The target was 60S ribosomal protein L22 from a Nitrososphaerales archaeon.

Target sequence: MKKAEDGLITIKMNELKDLTQNLASFLKERVGVEASVQDDKVMVSKGGRSEMTARRLKVYLKRFLYLQGLRRKYRVLVKGGEMNLVKLKEEVKVS

Starting nanobody, numbered sequentially like the target: QVKLEESGGGLVQAGGSLRLSCAASGRIYLVLVMGWFRQTPGKERELVAAISLIDGSTHYADSVKGRFTISRDNAKSTVYLQMNSLKPEDTAVYYCAAGRDYDDFDYWGPGTQVTVSS

Co-folded model of the target and the binder:
Amino acid sequence: MKKAEDGLITIKMNELKDLTQNLASFLKERVGVEASVQDDKVMVSKGGRSEMTARRLKVYLKRFLYLQGLRRKYRVLVKGGEMNLVKLKEEVKVS
Amino acid sequence: QVKLEESGGGLVQAGGSLRLSCAASGRIYLVLVMGWFRQTPGKERELVAAISLIDGSTHYADSVKGRFTISRDNAKSTVYLQMNSLKPEDTAVYYCAAGRDYDDFDYWGPGTQVTVSS
């Protein structure tokens, strides 16, 4: 029986699946970590130069959402050992 | 920062089809919208079709609705323009464009000629 992908943190893009390559680009180019795309997921190597942890990755994913203008509509949740980018219920705001 | 490479242009008879491709590379996290513009000599570029990476919505010029389809291959960071039922008035240089919104295109390809003969 194969273990879950050892040494990798999985990011499920869910409704943001069209941005998998953009997120991988962000992680590689701006964060400096190895990231790959598989289907609608982005996979990040633990270890290496950055010594990536789930907590640190959550911070970077929030930055990604901010840079894409999505911070108000999406959140980063940890579920079952995986990172998830999930859409919040839409809110009407007066600004 | 973002490089756009186009392909697929050429000469085709009226009623024929072509498929244009545009691959994006570099800092693609800067790109939220991709699309196609076209230009004939002496005129300004006009938007032909665009697709949002945020919600997948598409936009088409009235002159191409029902004949052209824009799509994206997420894995290749590539957008396509399928051009069917081509008319001589579709003859133009077609430019791939990328940016953050439908009115905010910062990156442009070199253009590819599409010529539709009678």
């Amino acid at each position: 029986m194969k273990k879950a992908e050892d040494g990798l943190i999985t990011i499920k893009m869910n409704e943001l699946k069209d941005l998998t390559q953009n997120l991988a680009s962000f992680l590689k180019e701006r964060v400096g970590v190895e990231a790959s795309v598989q289907d609608d997921k982005v996979m990040v190597s633990k270890g290496g130069r950055s010594e990536m942890t789930a907590r640190r990755l959550k911070v970077y994913l929030k930055r990604f959402l901010y840079l894409q203008g999505l911070r108000r509509k999406y959140r980063v949740l940890v579920k079952g050992g995986e990172m998830n980018l999930v859409k919040l219920k839409e809110e009407v705001k007066v600004s | 920062q973002v490089k756009l490479e186009e392909s697929g242009g050429g000469l085709v008879q009226a009623g024929g089809s072509l498929r244009l491709s545009c691959a994006a590379s570099g800092r693609i996290y800067l790109v939220l919208v991709m699309g196609w513009f076209r230009q004939t000599p002496g005129k300004e570029r006009e938007l032909v079709a665009a697709i949002s990476l945020i919600d997948g919505s598409t936009h088409y010029a009235d002159s191409v609705k029902g004949r052209f389809t824009i799509s994206r291959d997420n894995a290749k960071s590539t957008v396509y323009l399928q051009m069917n039922s081509l008319k001589p008035e579709d003859t133009a240089v077609y430019y791939c464009a990328a940016g953050r919104d439908y009115d905010d295109f910062d990156y442009w390809g070199p253009g590819t000629q599409v010529t539709v003969s009678s």

All structures and binding effects here were computed, not measured.

The first step was Y29S/R100M. The binder's Tyr29, in CDR1, lay against the target's Ser25, Phe26 and Glu29 and made a backbone hydrogen bond to Gln68. Its CDR3 Arg100 bonded to the target's Leu67 backbone. With these mutations, the binder was predicted to hold the target less firmly. No reliable pose emerged, and losing either the ring or the arginine's hydrogen-bond donors could have been responsible.

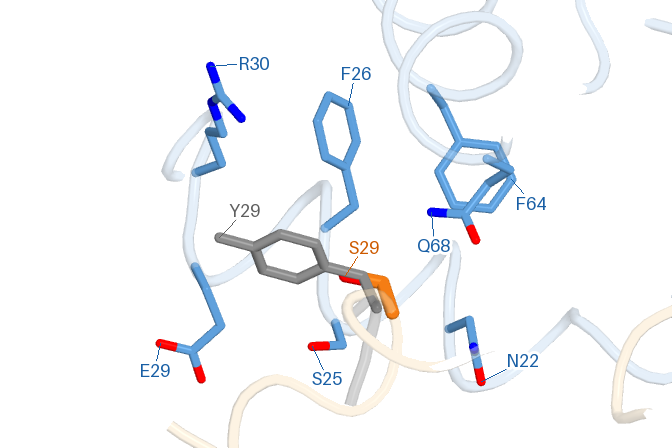
Y29S (old side chain gray, new orange) overlaid on the earlier pose, near the target's Ser25, Phe26 and Glu29 (blue). In every panel, a dashed line is a polar contact in that particular model; the text goes by what most predictions agree on, which may be fewer bonds.

Y29H/I54E changed the same tyrosine along with CDR2 Ile54, which met the target's Leu19 and Leu70. On this prediction, the pair would make binding weaker. The pose was uncertain, though a charge between leucines was plausibly unwelcome.

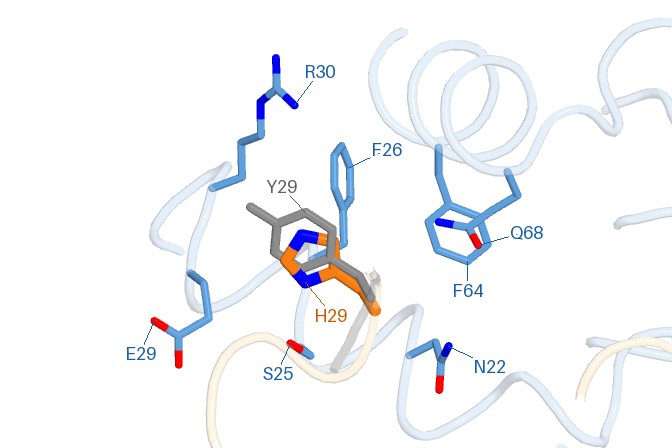
Y29H overlaid on the earlier pose, near the target's Ser25 and Phe26.

G26H/S52R replaced CDR1 Gly26, which grazed the target's Ser25 and Glu29, and CDR2 Ser52, which had no lasting contact. The pair appeared highly beneficial to predicted binding and became the current lead. His26 only brushed the target's Glu29 and Arg52 found no steady partner, so the benefit may have been indirect. The binder's Arg27 gained a backbone hydrogen bond to the target's Glu29, and Tyr29 reached the target's Arg30. Framework Arg72 formed a salt bridge with the target's Asp18, while it and Asn74 lost bonds to the target backbone.

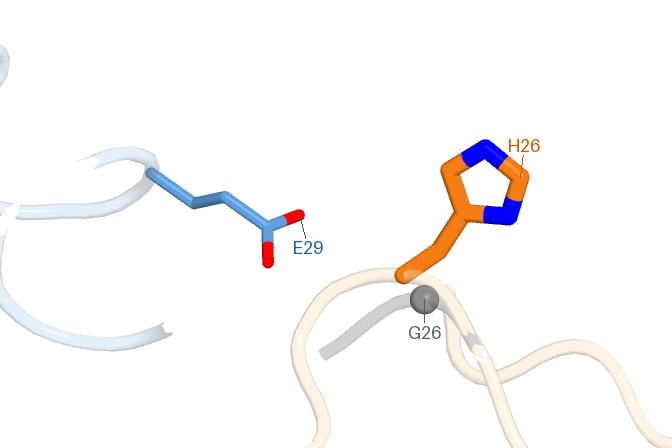
G26H beside the target's Glu29.

Next came I28Y/V31G, in CDR1. Ile28 rested against the target's Gln21, Asn22 and Ser25, with backbone hydrogen bonds to the last two, and Val31's backbone also bonded to Asn22. The thing to know about this pair was that it greatly weakened the modelled interaction. No dependable pose resulted. Tyrosine may have crowded the helix, or glycine loosened the loop.

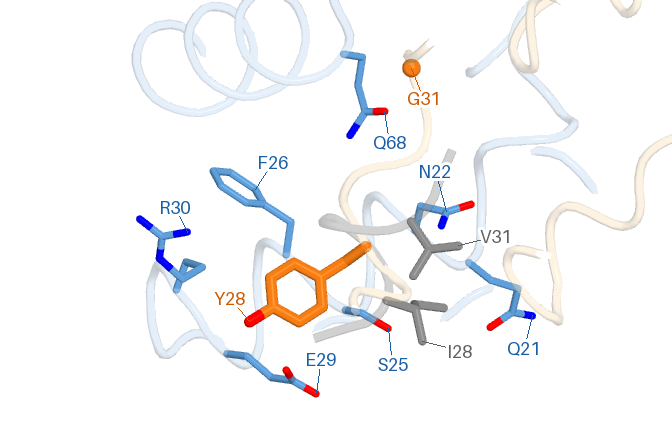
I28Y/V31G near the target's Gln21, Asn22 and Ser25.

Y29F/D101S removed the hydroxyl from Tyr29, now against the target's Ser25, Phe26 and Arg30, and changed CDR3 Asp101, which lacked a steady contact. Scoring placed its predicted binding far below the current lead. With the pose unresolved, the contacts offered no explanation.

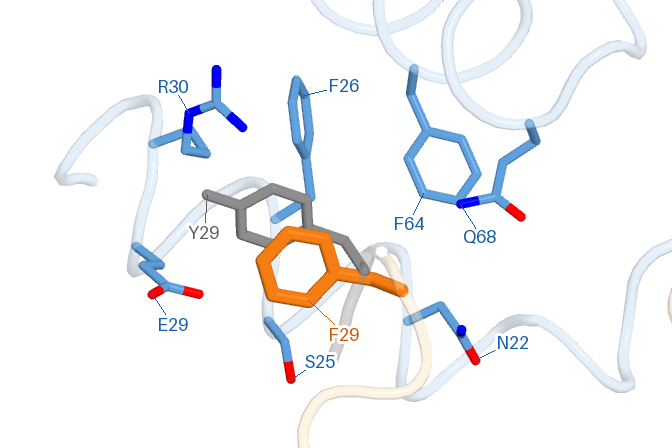
Y29F near the target's Ser25, Phe26 and Arg30.

Y29F/I54F paired the same ring change with a mutation of Ile54, which by now touched the target's Leu16, Leu19 and Leu70. With both, the binder was expected to hold the target much less firmly. It could not be placed reliably, and the recurrence of Y29F hinted that the hydroxyl mattered.

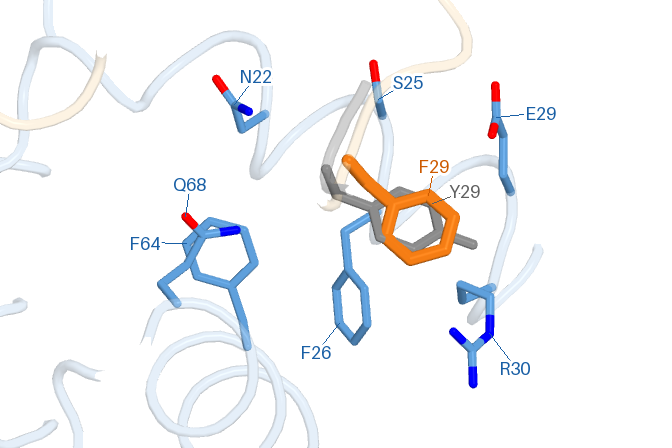
Y29F with the target's Phe26, Arg30 and Phe64.

R27P/I54T altered Arg27, whose backbone bonded to the target's Glu29, and Ile54 on the target's leucine patch. On this prediction, binding would be much weaker. The pose was uncertain, but proline restricts the backbone and lacks an amide hydrogen, while threonine offers leucines less nonpolar surface.

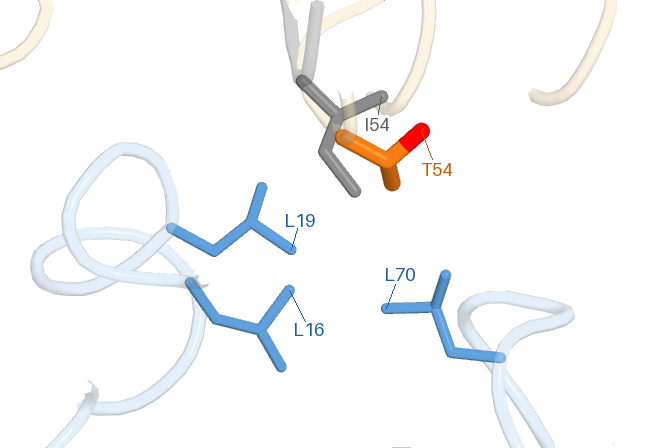
I54T by the target's Leu16, Leu19 and Leu70.

L32R/L53N changed CDR1 Leu32, which leaned on the target's Gln68, and CDR2 Leu53, which skimmed the target's Asp18. The pair appeared beneficial to computed binding and became the current lead. Arg32 kept the contact with the target's Gln68 and hydrogen-bonded to the Leu67 backbone, while Asn53 met the target's Leu19. Val31's backbone bond moved from the target's Asn22 to Gln68. The binder lost Arg72's salt bridge and Ala75's backbone bond to the target's Gln21. Arginine may suit the exposed carbonyls at a helix end, though neither mutation was tested alone.

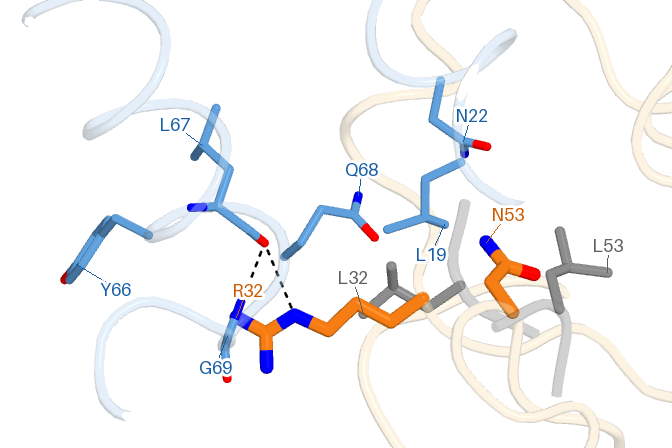
L32R/L53N near the target's Leu19, Leu67 and Gln68.

Y29S/R32Q replaced that arginine and Tyr29, whose contacts now spanned the target's Ser25, Phe26, Arg30, Phe64 and Leu67. The main finding was a greatly weakened predicted interaction. No trustworthy pose formed, perhaps because serine could not fill the ring's space and glutamine lacked arginine's reach and charge.

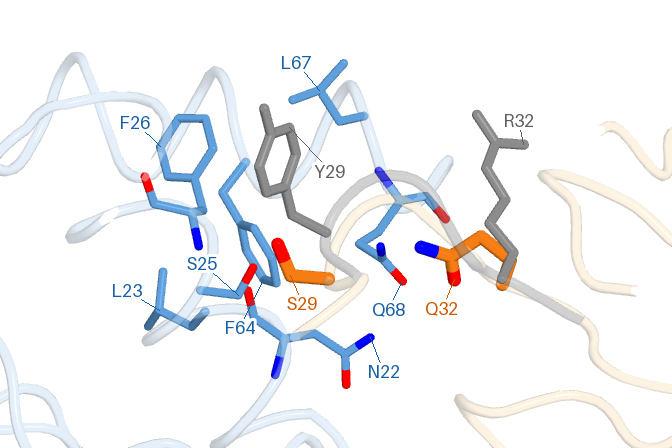
Y29S/R32Q overlaid on the earlier pose, near the target's Phe26, Leu67 and Gln68.

R27Q/Y29D changed the binder's backbone link to the target's Glu29 and its ring against the target's Phe26 and Phe64. Its computed binding ranked far below the current lead. The pose was unresolved, but aspartate probably suited those aromatic neighbors poorly.

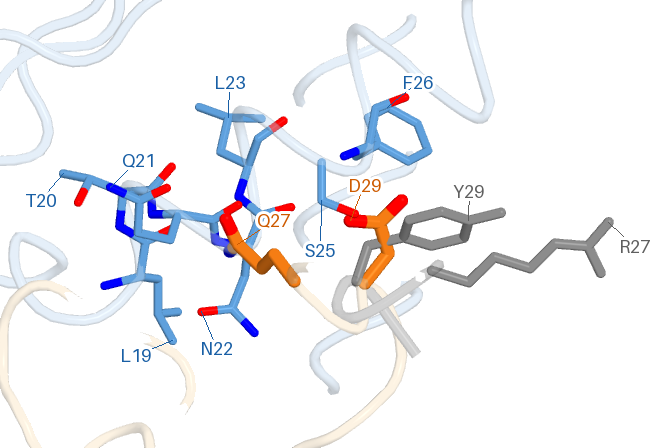
R27Q/Y29D overlaid on the earlier pose, near the target's Asn22, Ser25 and Phe26.

R32K/I54V made conservative changes to Arg32, at the target's Leu67 and Gln68, and Ile54, on the three target leucines. With these, the binder was predicted to hold the target far less firmly. Lys32 kept arginine's contacts, but Val54 reached only the target's Leu70. The binder's Tyr29, Val31 and Asn53 lost their links to the target's Leu67, Gln68 and Leu19, respectively, while Arg72 gained bonds to the target's Asp18 backbone and Asn22. This suggested a subtly shifted fit.

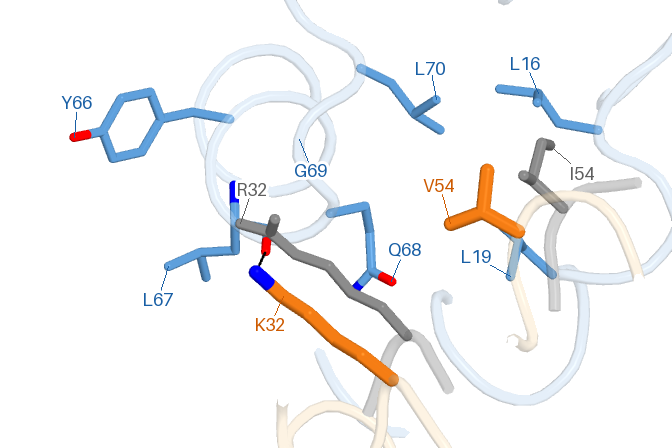
R32K/I54V near the target's Leu67, Gln68 and Leu70.

I28S/N53H changed Ile28, against the target's Gln21, Asn22 and Ser25, and Asn53, against the target's Leu19. On this prediction, the pair would make binding far weaker. No clear pose emerged, possibly because serine covered too little of the helix.

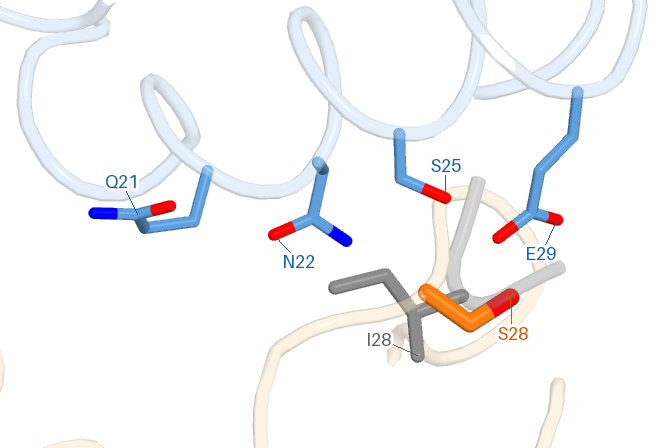
I28S near the target's Gln21, Asn22 and Ser25.

H26S/Y29V replaced His26, marginally in touch with the target's Glu29, and Tyr29, between the target's helices. The pair appeared highly detrimental to modelled binding. Its placement was uncertain, and valine was probably too short to span both helices.

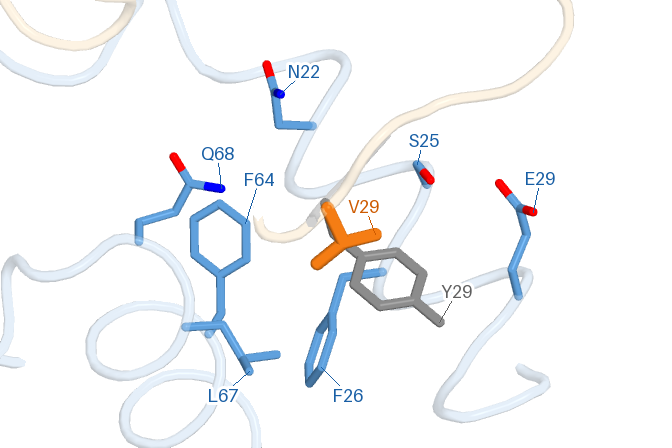
Y29V overlaid on the earlier pose, near the target's Phe26, Phe64 and Leu67.

I28M/I54Y changed the binder's isoleucines at the target's Asn22 helix and leucine patch. Notably, it left the predicted interaction about the same, and the current lead stayed. Met28 kept the backbone bonds but lost the packing. Tyr54 covered all three target leucines, reached the target's Tyr74 and hydrogen-bonded to Lys73. Elsewhere, the binder's Tyr29 and Asn53 lost the target's Leu67 and Leu19, while Arg72 bonded to the target's Asp18 backbone and Asn22. Gains and losses may have cancelled.

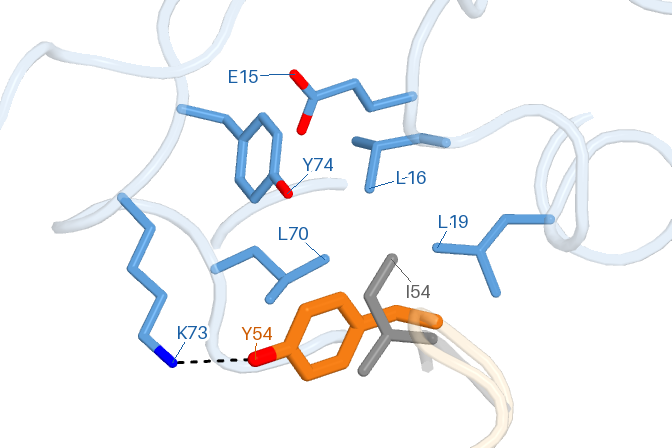
I54Y near the target's Leu19, Leu70, Lys73 and Tyr74.

R27H/N53D altered Arg27, backbone-bonded to the target's Glu29, and Asn53, beside the target's Leu19. Its predicted binding ranked far below the current lead. No reliable pose was found, but both changes made the binder more negative near the target's Glu29 and Asp18, which may have hurt.

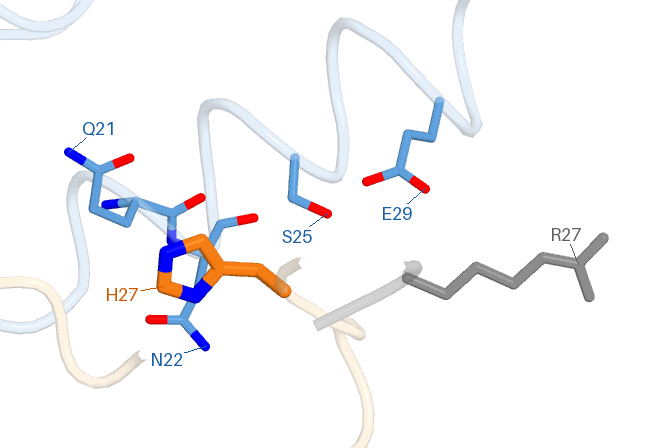
R27H overlaid on the earlier pose, near the target's Ser25 and Glu29.

R27N/I28T changed the adjacent binder residues whose backbones bonded to the target's Glu29, Asn22 and Ser25. With these, the binder was expected to hold the target much less firmly. Those bonds survived, and both Thr28's side chain and Tyr29's backbone added one to the target's Ser25. Isoleucine's packing disappeared, however, and extra hydrogen bonds apparently could not offset losing it along with arginine's charge.

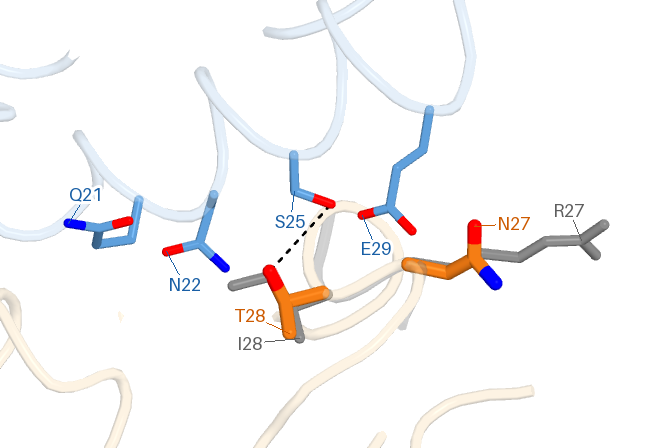
R27N/I28T near the target's Asn22, Ser25 and Glu29.

R27L/Y29F again changed Arg27, at the target's Glu29, and Tyr29, between the target's helices. On this prediction, binding would be much weaker. Leu27 kept the backbone bond and lay against the target's Glu29. Phe29 retained tyrosine's contacts except the target's Phe64, and Val31's bond reverted from the target's Gln68 to Asn22. Lost charge or shorter reach could have explained the drop.

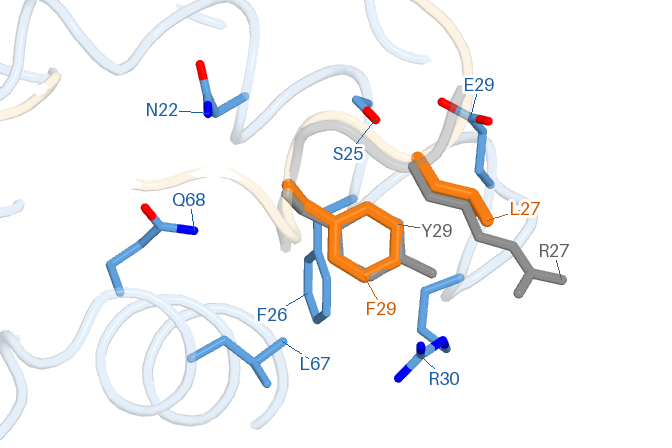
R27L/Y29F near the target's Phe26, Glu29 and Leu67.

I54V/Y102F trimmed Ile54 on the three target leucines and changed CDR3 Tyr102, which had no stable contact. The pair appeared beneficial to predicted binding and became the current lead. Val54 touched the target's Leu19 and Leu70, Phe102 found no steady partner, and Asn53 left the target's Leu19, so the contacts did not explain the gain. Valine's acceptance here cast suspicion on lysine in R32K/I54V, although Phe102 may have compensated.

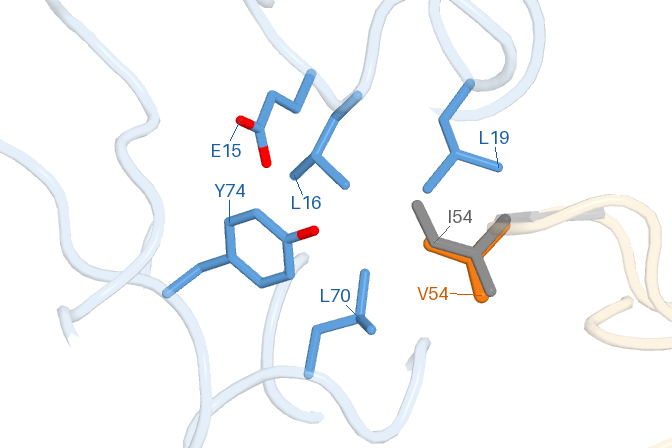
I54V near the target's Leu19 and Leu70.

I28T/Y29F changed Ile28, on the target's Gln21, Asn22 and Ser25, and Tyr29, which reached the target's Phe64. The upshot was a greatly weakened modelled interaction. Both new residues added hydrogen bonds to the target's Ser25, Phe29 through its backbone. Yet Thr28 lost isoleucine's packing and Phe29 missed the target's Phe64, suggesting again that close fit outweighed added bonds.

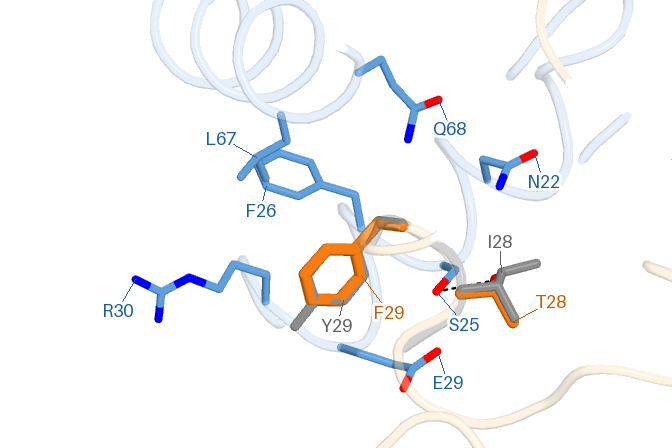
I28T/Y29F near the target's Asn22, Ser25 and Phe26.

The best design carried G26H/L32R/S52R/L53N/I54V/Y102F, with a confidently modelled interface and far better predicted binding than the start.

Final sequence: QVKLEESGGGLVQAGGSLRLSCAASHRIYLVRVMGWFRQTPGKERELVAAIRNVDGSTHYADSVKGRFTISRDNAKSTVYLQMNSLKPEDTAVYYCAAGRDFDDFDYWGPGTQVTVSS

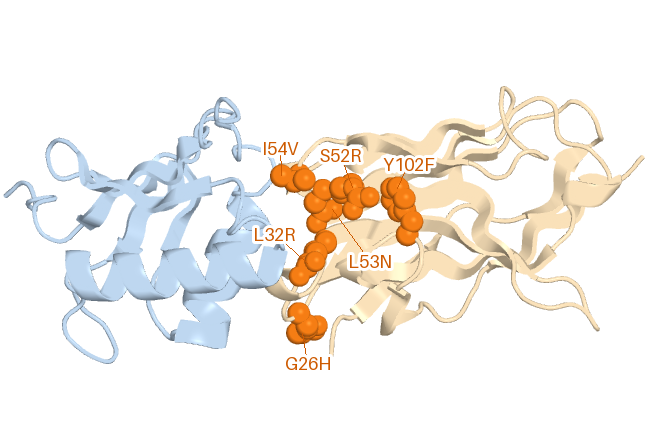
The final complex, with the target pale blue, the binder pale orange and mutated side chains as orange spheres.

Although mutations were only tested in pairs, the predictions favored an interface carried by CDR1. They favored the binder's Tyr29 against the target's Ser25, Phe26, Arg30, Phe64 and Leu67, and a sizable aliphatic residue such as Ile28 along the target's Gln21, Asn22 and Ser25. Arginine was preferred at binder position 27, near the target's Glu29, and at 32, by the target's Leu67 backbone. Backbone bonds from binder positions 27 to 29 and 31 supported these contacts, with framework Asn74 at the target's Asp18.

The target's Leu19 and Leu70 suited a largely nonpolar side chain at binder position 54, where valine, isoleucine and tyrosine all appeared in competitive designs. The predictions argued against small polar or acidic residues there, small polar ones at 28, and any tested replacement of the binder's Arg27, Tyr29 or Arg32, even phenylalanine for tyrosine or lysine for arginine.